# Binder variants against a phage tail tubular protein

The surface this binder covers is made of helices and loops, mixing charged and nonpolar side chains. It belongs to the target, a tail tubular protein from an uncultured Caudovirales phage. The binder is a helical miniprotein of 79 residues.

Target sequence: MAYQTMTAATLRSTVRDITDLDTEDLSDSLLNLYIRDGYYRILDLEQRWTFLETSFTFATVANQRAYTIANLTADPIASVVSITDATGVGKRLEMVGYDTLEETYLGTYDTSGDPLFYAVWQGKIHLFPKPSNVRTLTARGYREPIDWATTGGAVDASSNLHFALVYYACSRIFQGLEDAAMSEVYKRAFDEGVQLARANITKPTSHAYTIVSAGRTKGRPTFNGWTATLGRNFDWSQY

Starting binder: SHPDAGMTDEEVFQISRRMYRRLQERYAQEKQAAKLIAKFRKLAAARAADPGSPEVALAMRRLYRQMLRLLYRLLRKHQ

The predicted pose of the binder on its target:
């Protein structure tokens, strides 16, 4: 990594160097609130930040269909995007809606085997077929952000967003100083930094991607500009 | 680089005092000017009580920059 991880204290000192404000001018606690507000605005702009990606592995229990996620990992999980059976050669389970899974099992249908499908509902992973033996499953998804701005720890964001937080706080400070020109300068710097960070989110790898020959087309391919694929396997969770 | 780069502590103080007087003469009704006027009085008293204090000298340089920014904004507003 080319950038150092900043802390709340480092962000505060950087803001104070730009604005020339000391703690008598603006308390650390109010400055932390400005930084925290900027952080939550960043989180609201994109649902799938790469710095929130997480995974966990768990063992199934024979004849047990449902698994409470809070018992499987210490991270608070916001979403699950894939589950892989890591027993043997690593096979991906198919995600289905809970309603679909429920409709399939309505009544007394009770099948055991190797799990092939999963659904996430009420904080639980639901498997079908229910496991007949112990399987090692790896779940991949997104966690909830850590409240670093309150606790004073390392910033819970990729390093390319750290200066966006500085600029947001500067903009709020100059707004309170009734300096609209400087406030706007830093608001634009914040918006630009966030826009660049969002543009750097890698497109998901998709096995549905195919190379369409330039000399043979079914129509002109467009996609984020170029090669069109049928995208049901396109993992928008990372985009 | 800071606008006070290359200035001595005495130069910073003397120019800060001139900016303070201008704020007081022409802009005392402005909310932010009143704050910087009060801060200058406090720092000037602290400087007089401890003339070699590096902490007071650094605070004066920060105030210099705050006053400079405010005066540029106020002068533009009245043109």
């Amino acid at each position: 990594m080319a950038y150092q991880t900043m802390t709340a204290a480092t962000l505060r000192s950087t803001v104070r160097d730009i604005t020339d404000l000391d703690t008598e001018d603006l308390s650390d606690s109010l400055l932390n609130l400005y930084i925290r507000d900027g952080y939550y605005r960043i989180l609201d702009l994109e649902q799938r930040w790469t710095f929130l990606e997480t995974s966990f592995t768990f063992a199934t229990v024979a004849n047990q269909r449902a698994y409470t996620i809070a018992n499987l990992t210490a991270d608070p999980i916001a979403s699950v995007v894939s589950i892989t059976d890591a027993t043997g050669v690593g096979k991906r389970l198919e995600m289905v809606g809970y309603d679909t899974l429920e409709e399939t099992y309505l009544g007394t249908y009770d099948t055991s085997g190797d799990p092939l499908f999963y659904a996430v509902w009420q904080g639980k992973i639901h498997l079908f077929p229910k496991p007949s033996n112990v399987r090692t499953l790896t779940a991949r998804g997104y966690r909830e952000p850590i409240d670093w701005a309150t606790t004073g720890g390392a910033v819970d964001a990729s390093s390319n967003l750290h200066f966006a937080l500085v600029y947001y706080a500067c903009s709020r400070i100059f707004q309170g100083l009734e300096d609209a020109a400087m406030s706007e300068v830093y608001k634009r710097a914040f918006d630009e930094g966030v826009q660049l960070a969002r543009a750097n989110i890698t497109k998901p790898t998709s096995h549905a991607y195919t190379i369409v020959s330039a000399g043979r087309t079914k129509g002109r391919p467009t996609f984020n500009g170029w090669t069109a694929t049928l995208g049901r396997n396109f993992d928008w969770s990372q985009y | 680089s800071h606008p006070d780069a290359g200035m001595t502590d005495e130069e910073v103080f003397q120019i800060s005092r001139r900016m303070y007087r201008r704020l007081q003469e022409r802009y005392a009704q402005e909310k932010q000017a009143a704050k910087l006027i009060a801060k200058f009085r406090k720092l000037a008293a602290a400087r007089a009580a401890d003339p070699g204090s590096p902490e007071v000298a650094l605070a004066m340089r920060r105030l210099y920059r705050q006053m400079l920014r405010l005066l540029y904004r106020l002068l533009r507003k009245h043109q």

All structures and binding effects here are computed, so experiments might tell a different story. Each candidate is made from the running best, initially the starting binder, and compared with it.

## R to Y at position 73

Is the interaction with the target likely to be reinforced by R to Y at position 73? No, it is likely to be greatly undermined.

On binder helix 3, R73 hydrogen-bonds to the backbone of target E178 and rests against E178 and D179. With tyrosine, no reliable binding arrangement emerges, perhaps because this acidic loop needs a flexible, positive partner. R73 stays.

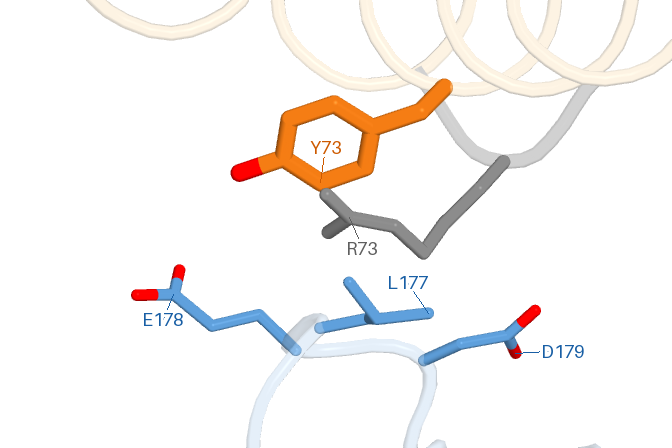
R to Y at position 73 near target L177, E178 and D179, with the old side chain gray, the new one orange and target residues blue. Throughout, dashed lines are the polar contacts of just the one model drawn; the discussion ignores those that don't recur across predictions.

## K to M at position 31, R to L at position 69

In the computational model, do K to M at position 31 and R to L at position 69 tighten or loosen the complex? They loosen it sharply.

K31, on binder helix 2, only grazes target E178. R69, on helix 3, forms a salt bridge with target D20, hydrogen-bonds to the T19 backbone and touches F174. The candidate cannot be placed with confidence and is dropped. Losing R69 seems the likelier cause, though neither change is tested alone.

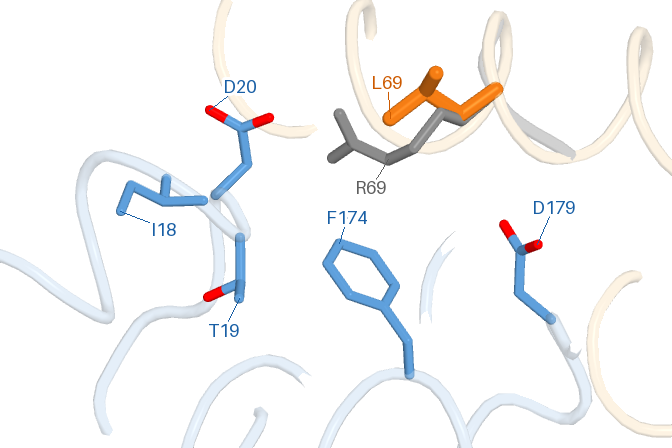
R to L at position 69, overlaid on the earlier pose near target T19, D20 and F174.

## K to L at position 39, R to E at position 65

Are K to L at position 39 and R to E at position 65 likely to harm binding? Yes, they are likely very harmful.

K39, on binder helix 2, pairs with target D22 and D25, and R65, on helix 3, with target D20. Leucine cannot make salt bridges, and glutamate would probably repel D20. Either could explain why no dependable complex emerges, and neither is kept.

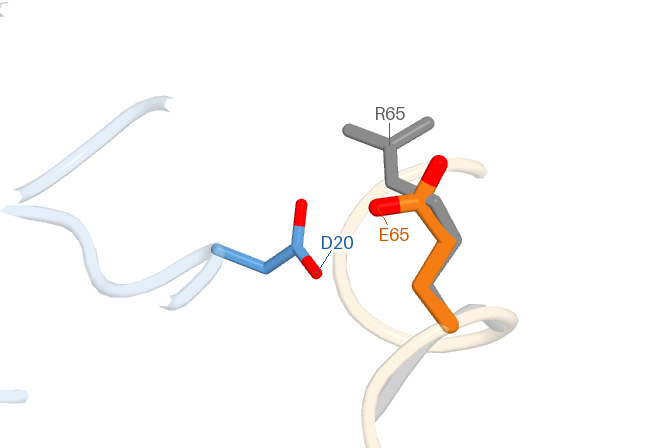
R to E at position 65, overlaid on the earlier pose beside target D20.

## K to R at position 42

Is the interaction likely to be reinforced by K to R at position 42? Yes, it is likely reinforced.

From binder helix 2, both side chains form a salt bridge with target E24. Arginine's broader charged group may meet the acid at a better angle, but the binder also shifts, and the contacts leave the reason open. This candidate becomes the running best.

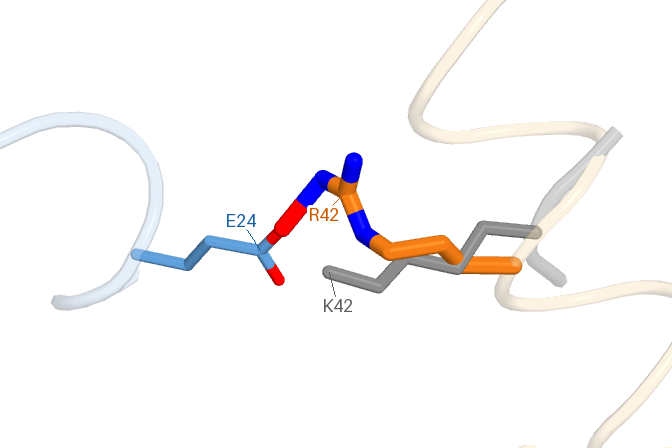
K to R at position 42 beside target E24.

## R to G at position 65, R to V at position 69

Do R to G at position 65 and R to V at position 69 tighten or loosen the modelled complex? They loosen it greatly.

These binder arginines, a helical turn apart, both pair with target D20. Neither replacement carries a charge, and both suit a helix less well, which may explain why the candidate finds no convincing placement. Both arginines stay.

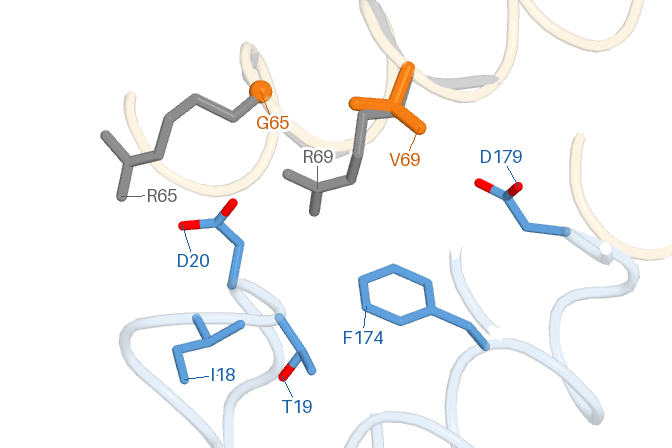
R to G at position 65 and R to V at position 69, overlaid on the earlier pose near target T19 and D20.

## H to R at position 2, L to D at position 75

Are H to R at position 2 and L to D at position 75 likely to harm binding? No, they are likely beneficial.

In the binder's opening loop, H2 only brushes target D17, whereas R2 hydrogen-bonds to its backbone. On helix 3, L75 has no lasting contact, whereas D75 hydrogen-bonds to target Y239. The binder shifts, and its Q32 gains a hydrogen bond to the backbone of target L177. Any of these bonds may contribute, and both changes enter the running best.

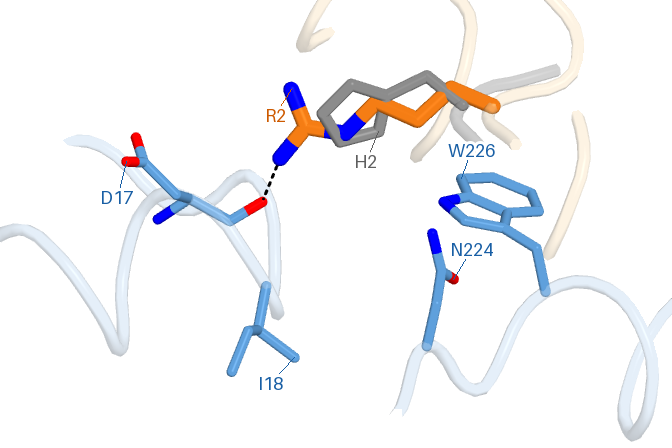
H to R at position 2 near target D17 and W226, with the old binder overlaid on the new pose.

## R to Y at position 69

Is the interaction likely to be reinforced by R to Y at position 69? No, it is likely to be severely undermined.

Binder R69 now hydrogen-bonds to the backbones of target I18 and T19, pairs with D20 and lies against F174 and W226. This change alone leaves no trustworthy complex, suggesting that an aromatic ring cannot replace arginine's combination of charge, reach and hydrogen bonding. R69 stays.

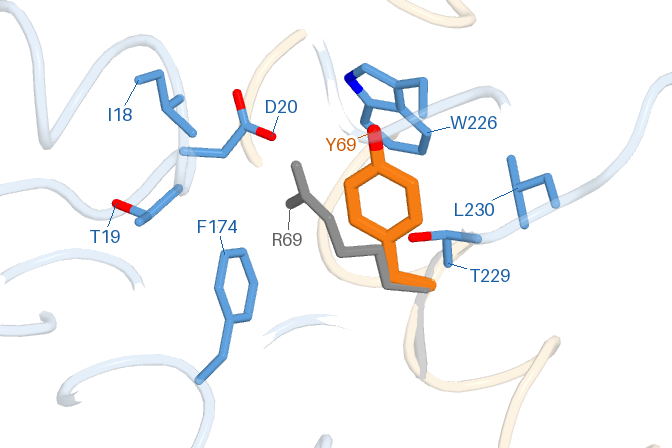
R to Y at position 69, overlaid on the earlier pose near target I18, T19, D20, F174 and W226.

## R to I at position 65, Q to K at position 66

In the model, do R to I at position 65 and Q to K at position 66 tighten or loosen the complex? They loosen it markedly.

Binder R65 pairs with target D20, while neighbouring Q66 touches D20 and hydrogen-bonds to target D25. Lysine might suit these acids, but isoleucine forfeits a salt bridge. With no reliable placement, their effects cannot be separated, and both are discarded.

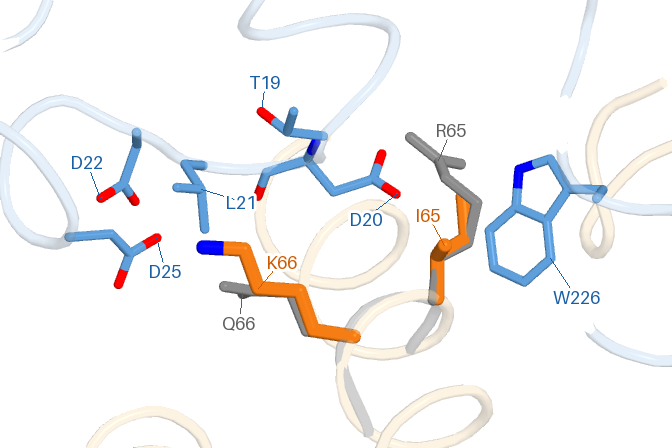
R to I at position 65 and Q to K at position 66, overlaid on the earlier pose near target D20 and D25.

## Q to N at position 32, R to H at position 65

Are Q to N at position 32 and R to H at position 65 likely to harm binding? Yes, the predicted harm is large.

Q32, on binder helix 2, touches target L177 and hydrogen-bonds to its backbone. Asparagine may fall short, while the mostly uncharged histidine is unlikely to preserve the salt bridge to target D20. The candidate has no clear seat on the target and is dropped.

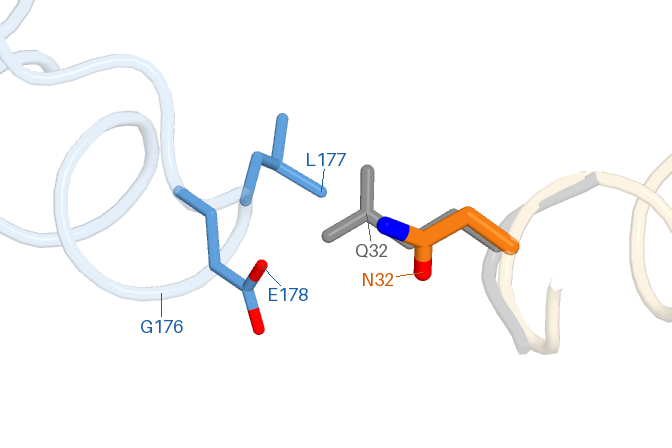
Q to N at position 32 near target G176, L177 and E178.

## R to M at position 42, Y to I at position 72

Is the interaction likely to be reinforced by R to M at position 42 and Y to I at position 72? No, it is likely to be heavily undermined.

Binder R42 pairs with target E24, and Y72, on helix 3, rests on target L230 and F234. The candidate docks differently: M42 meets target V96, L101, T104, F117 and F128, while I72 has no stable partner. This largely nonpolar patch apparently fails to compensate for the original contacts. Neither change is kept.

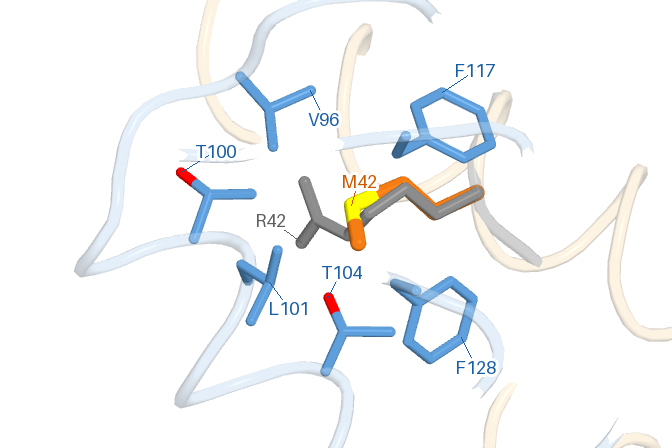
R to M at position 42 near target V96, L101, F117 and F128, with the old binder overlaid on the new pose.

## Q to H at position 32, Y to F at position 72

Do Q to H at position 32 and Y to F at position 72 tighten or loosen the modelled complex? Neither; it is about unchanged.

Binder H32 still touches target L177 but lacks the backbone hydrogen bond. The binder shifts, F72 makes no persistent contact, and R69 leaves target F174. The contacts do not explain why these losses cost so little. The running best stands.

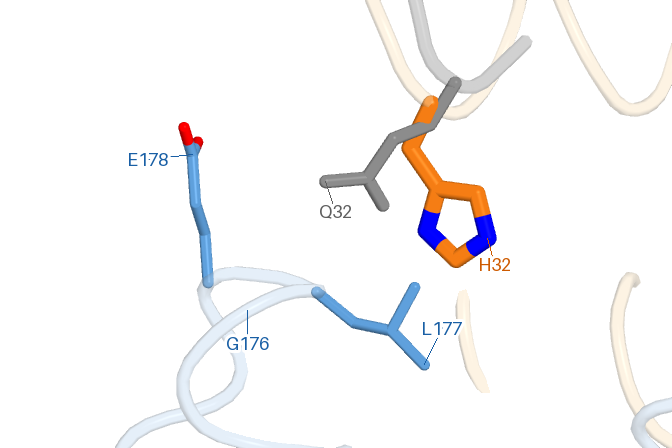
Q to H at position 32 near target G176, L177 and E178.

## Y to F at position 64, Q to R at position 66

Are Y to F at position 64 and Q to R at position 66 likely to harm binding? No, they are likely beneficial.

On binder helix 3, Y64 has no regular partner, whereas the less polar F64 lies against target W236. R66 turns glutamine's hydrogen bond with target D25 into a salt bridge and touches L21 as well as D20. Elsewhere, binder M7 reaches target W236 and binder K39 pairs with target E24, although Q32 loses its hydrogen bond to the target backbone. Aromatic packing and charge pairing could each help, and both changes join the running best.

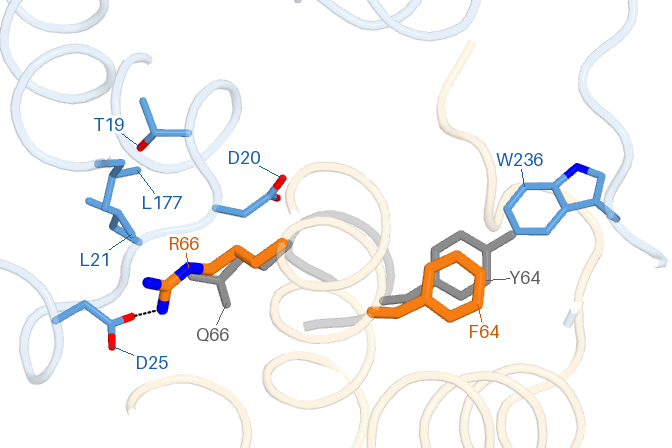
Y to F at position 64 and Q to R at position 66 near target D20, L21, D25 and W236.

## R to F at position 69, L to W at position 71

Is the interaction likely to be reinforced by R to F at position 69 and L to W at position 71? No, it is likely to be greatly undermined.

Phenylalanine cannot reproduce binder R69's polar bonds to target D20 and the I18 backbone. Nearby on helix 3, L71 rests against target Y239, where tryptophan might be too bulky. No credible arrangement emerges, and both changes are set aside.

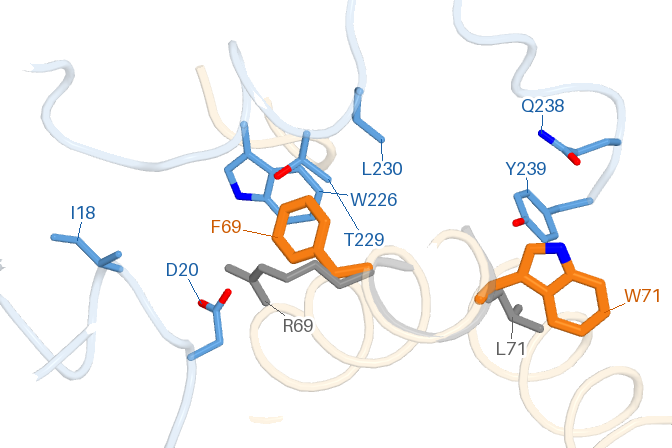
R to F at position 69 and L to W at position 71, overlaid on the earlier pose near target I18, D20, W226 and Y239.

## Y to F at position 72

In the model, does Y to F at position 72 alone tighten or loosen the complex? Neither; the modelled complex is much the same.

Binder Y72 touches target T229, L230 and F234, and phenylalanine retains T229 and F234. The hydroxyl therefore seems to contribute little. The running best keeps Y72.

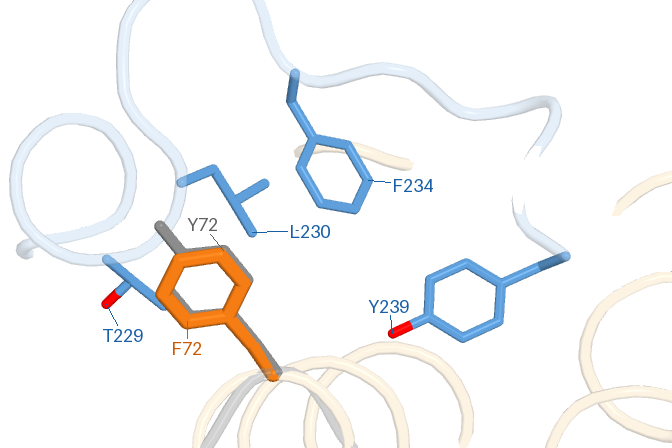
Y to F at position 72 near target T229, L230 and F234.

## Y to H at position 20

Is Y to H at position 20 likely to harm binding? No, it is likely neutral.

At this site on binder helix 1, neither side chain consistently reaches the target, which probably explains the tolerance. Binder P3 gains contact with target L230 without evident benefit, and the change is not carried forward.

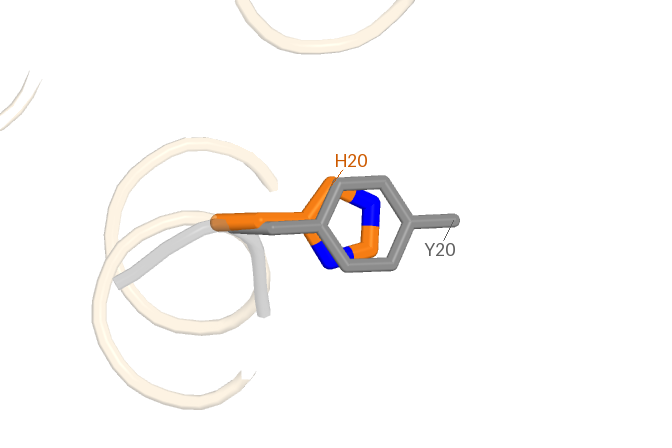
Y to H at position 20, with no target residue near enough to draw.

## R to K at position 22

Is the interaction likely to be reinforced by R to K at position 22? No, it is likely left about as it is.

R22, on binder helix 1, hydrogen-bonds to the backbone of target Q238 and leans on Y239. Lysine keeps only the Y239 contact, and binder Y72 loses touch with target L230. Both lost contacts appear dispensable, and the running best keeps R22.

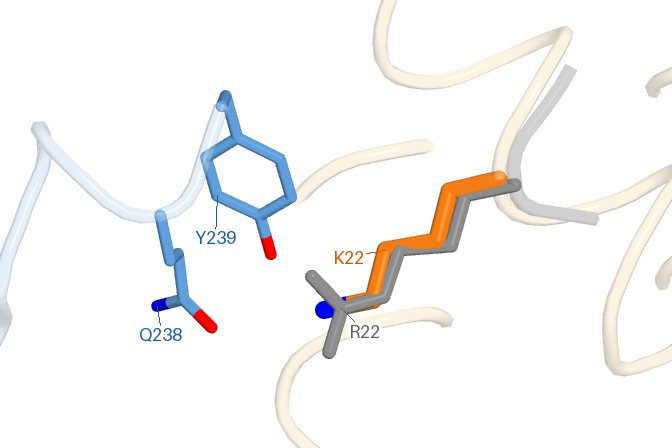
R to K at position 22 near target Q238 and Y239.

## What this target wants from a binder

The best design overall carries H to R at position 2, K to R at position 42, Y to F at position 64, Q to R at position 66 and L to D at position 75. It is predicted to bind far better than the start, through a confidently modelled interface.

Final binder: SRPDAGMTDEEVFQISRRMYRRLQERYAQEKQAAKLIAKFRRLAAARAADPGSPEVALAMRRLFRRMLRLLYRLDRKHQ

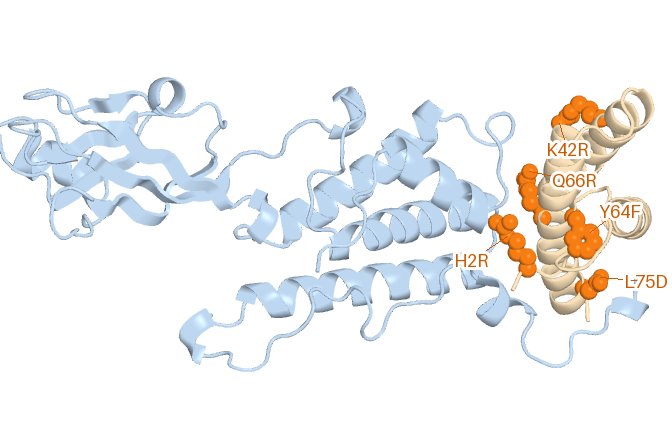
The whole final complex, with the target pale blue, the binder pale orange and side chains that differ from the start as orange spheres.

The predictions favor long, positive side chains facing the target's acids. Binder K39, R42, R62, R65, R66 and R69 cover target D17, D20, D22, E24 and D25, while binder R73 meets the target loop at E178 and D179. Single changes support arginine at positions 42, 69 and 73. Every candidate lacking R65 also fares far worse, though each carries a second change.

Beside this charged region, the predictions favor nonpolar and aromatic packing. Binder F64, L68, L71 and Y72 cover target W226, L230, F234, W236 and Y239, and either tyrosine or phenylalanine serves at position 72. Binder R2 with D75, and F64 with R66, are supported only as pairs, and the D75 hydrogen bond is not among the final contacts. Binder positions 20 and 22 tolerate the similar side chains tried.

The predictions argue against trading the interface arginines at positions 42, 65, 69 and 73 for uncharged side chains, even aromatic ones, and against placing an acid opposite target D20.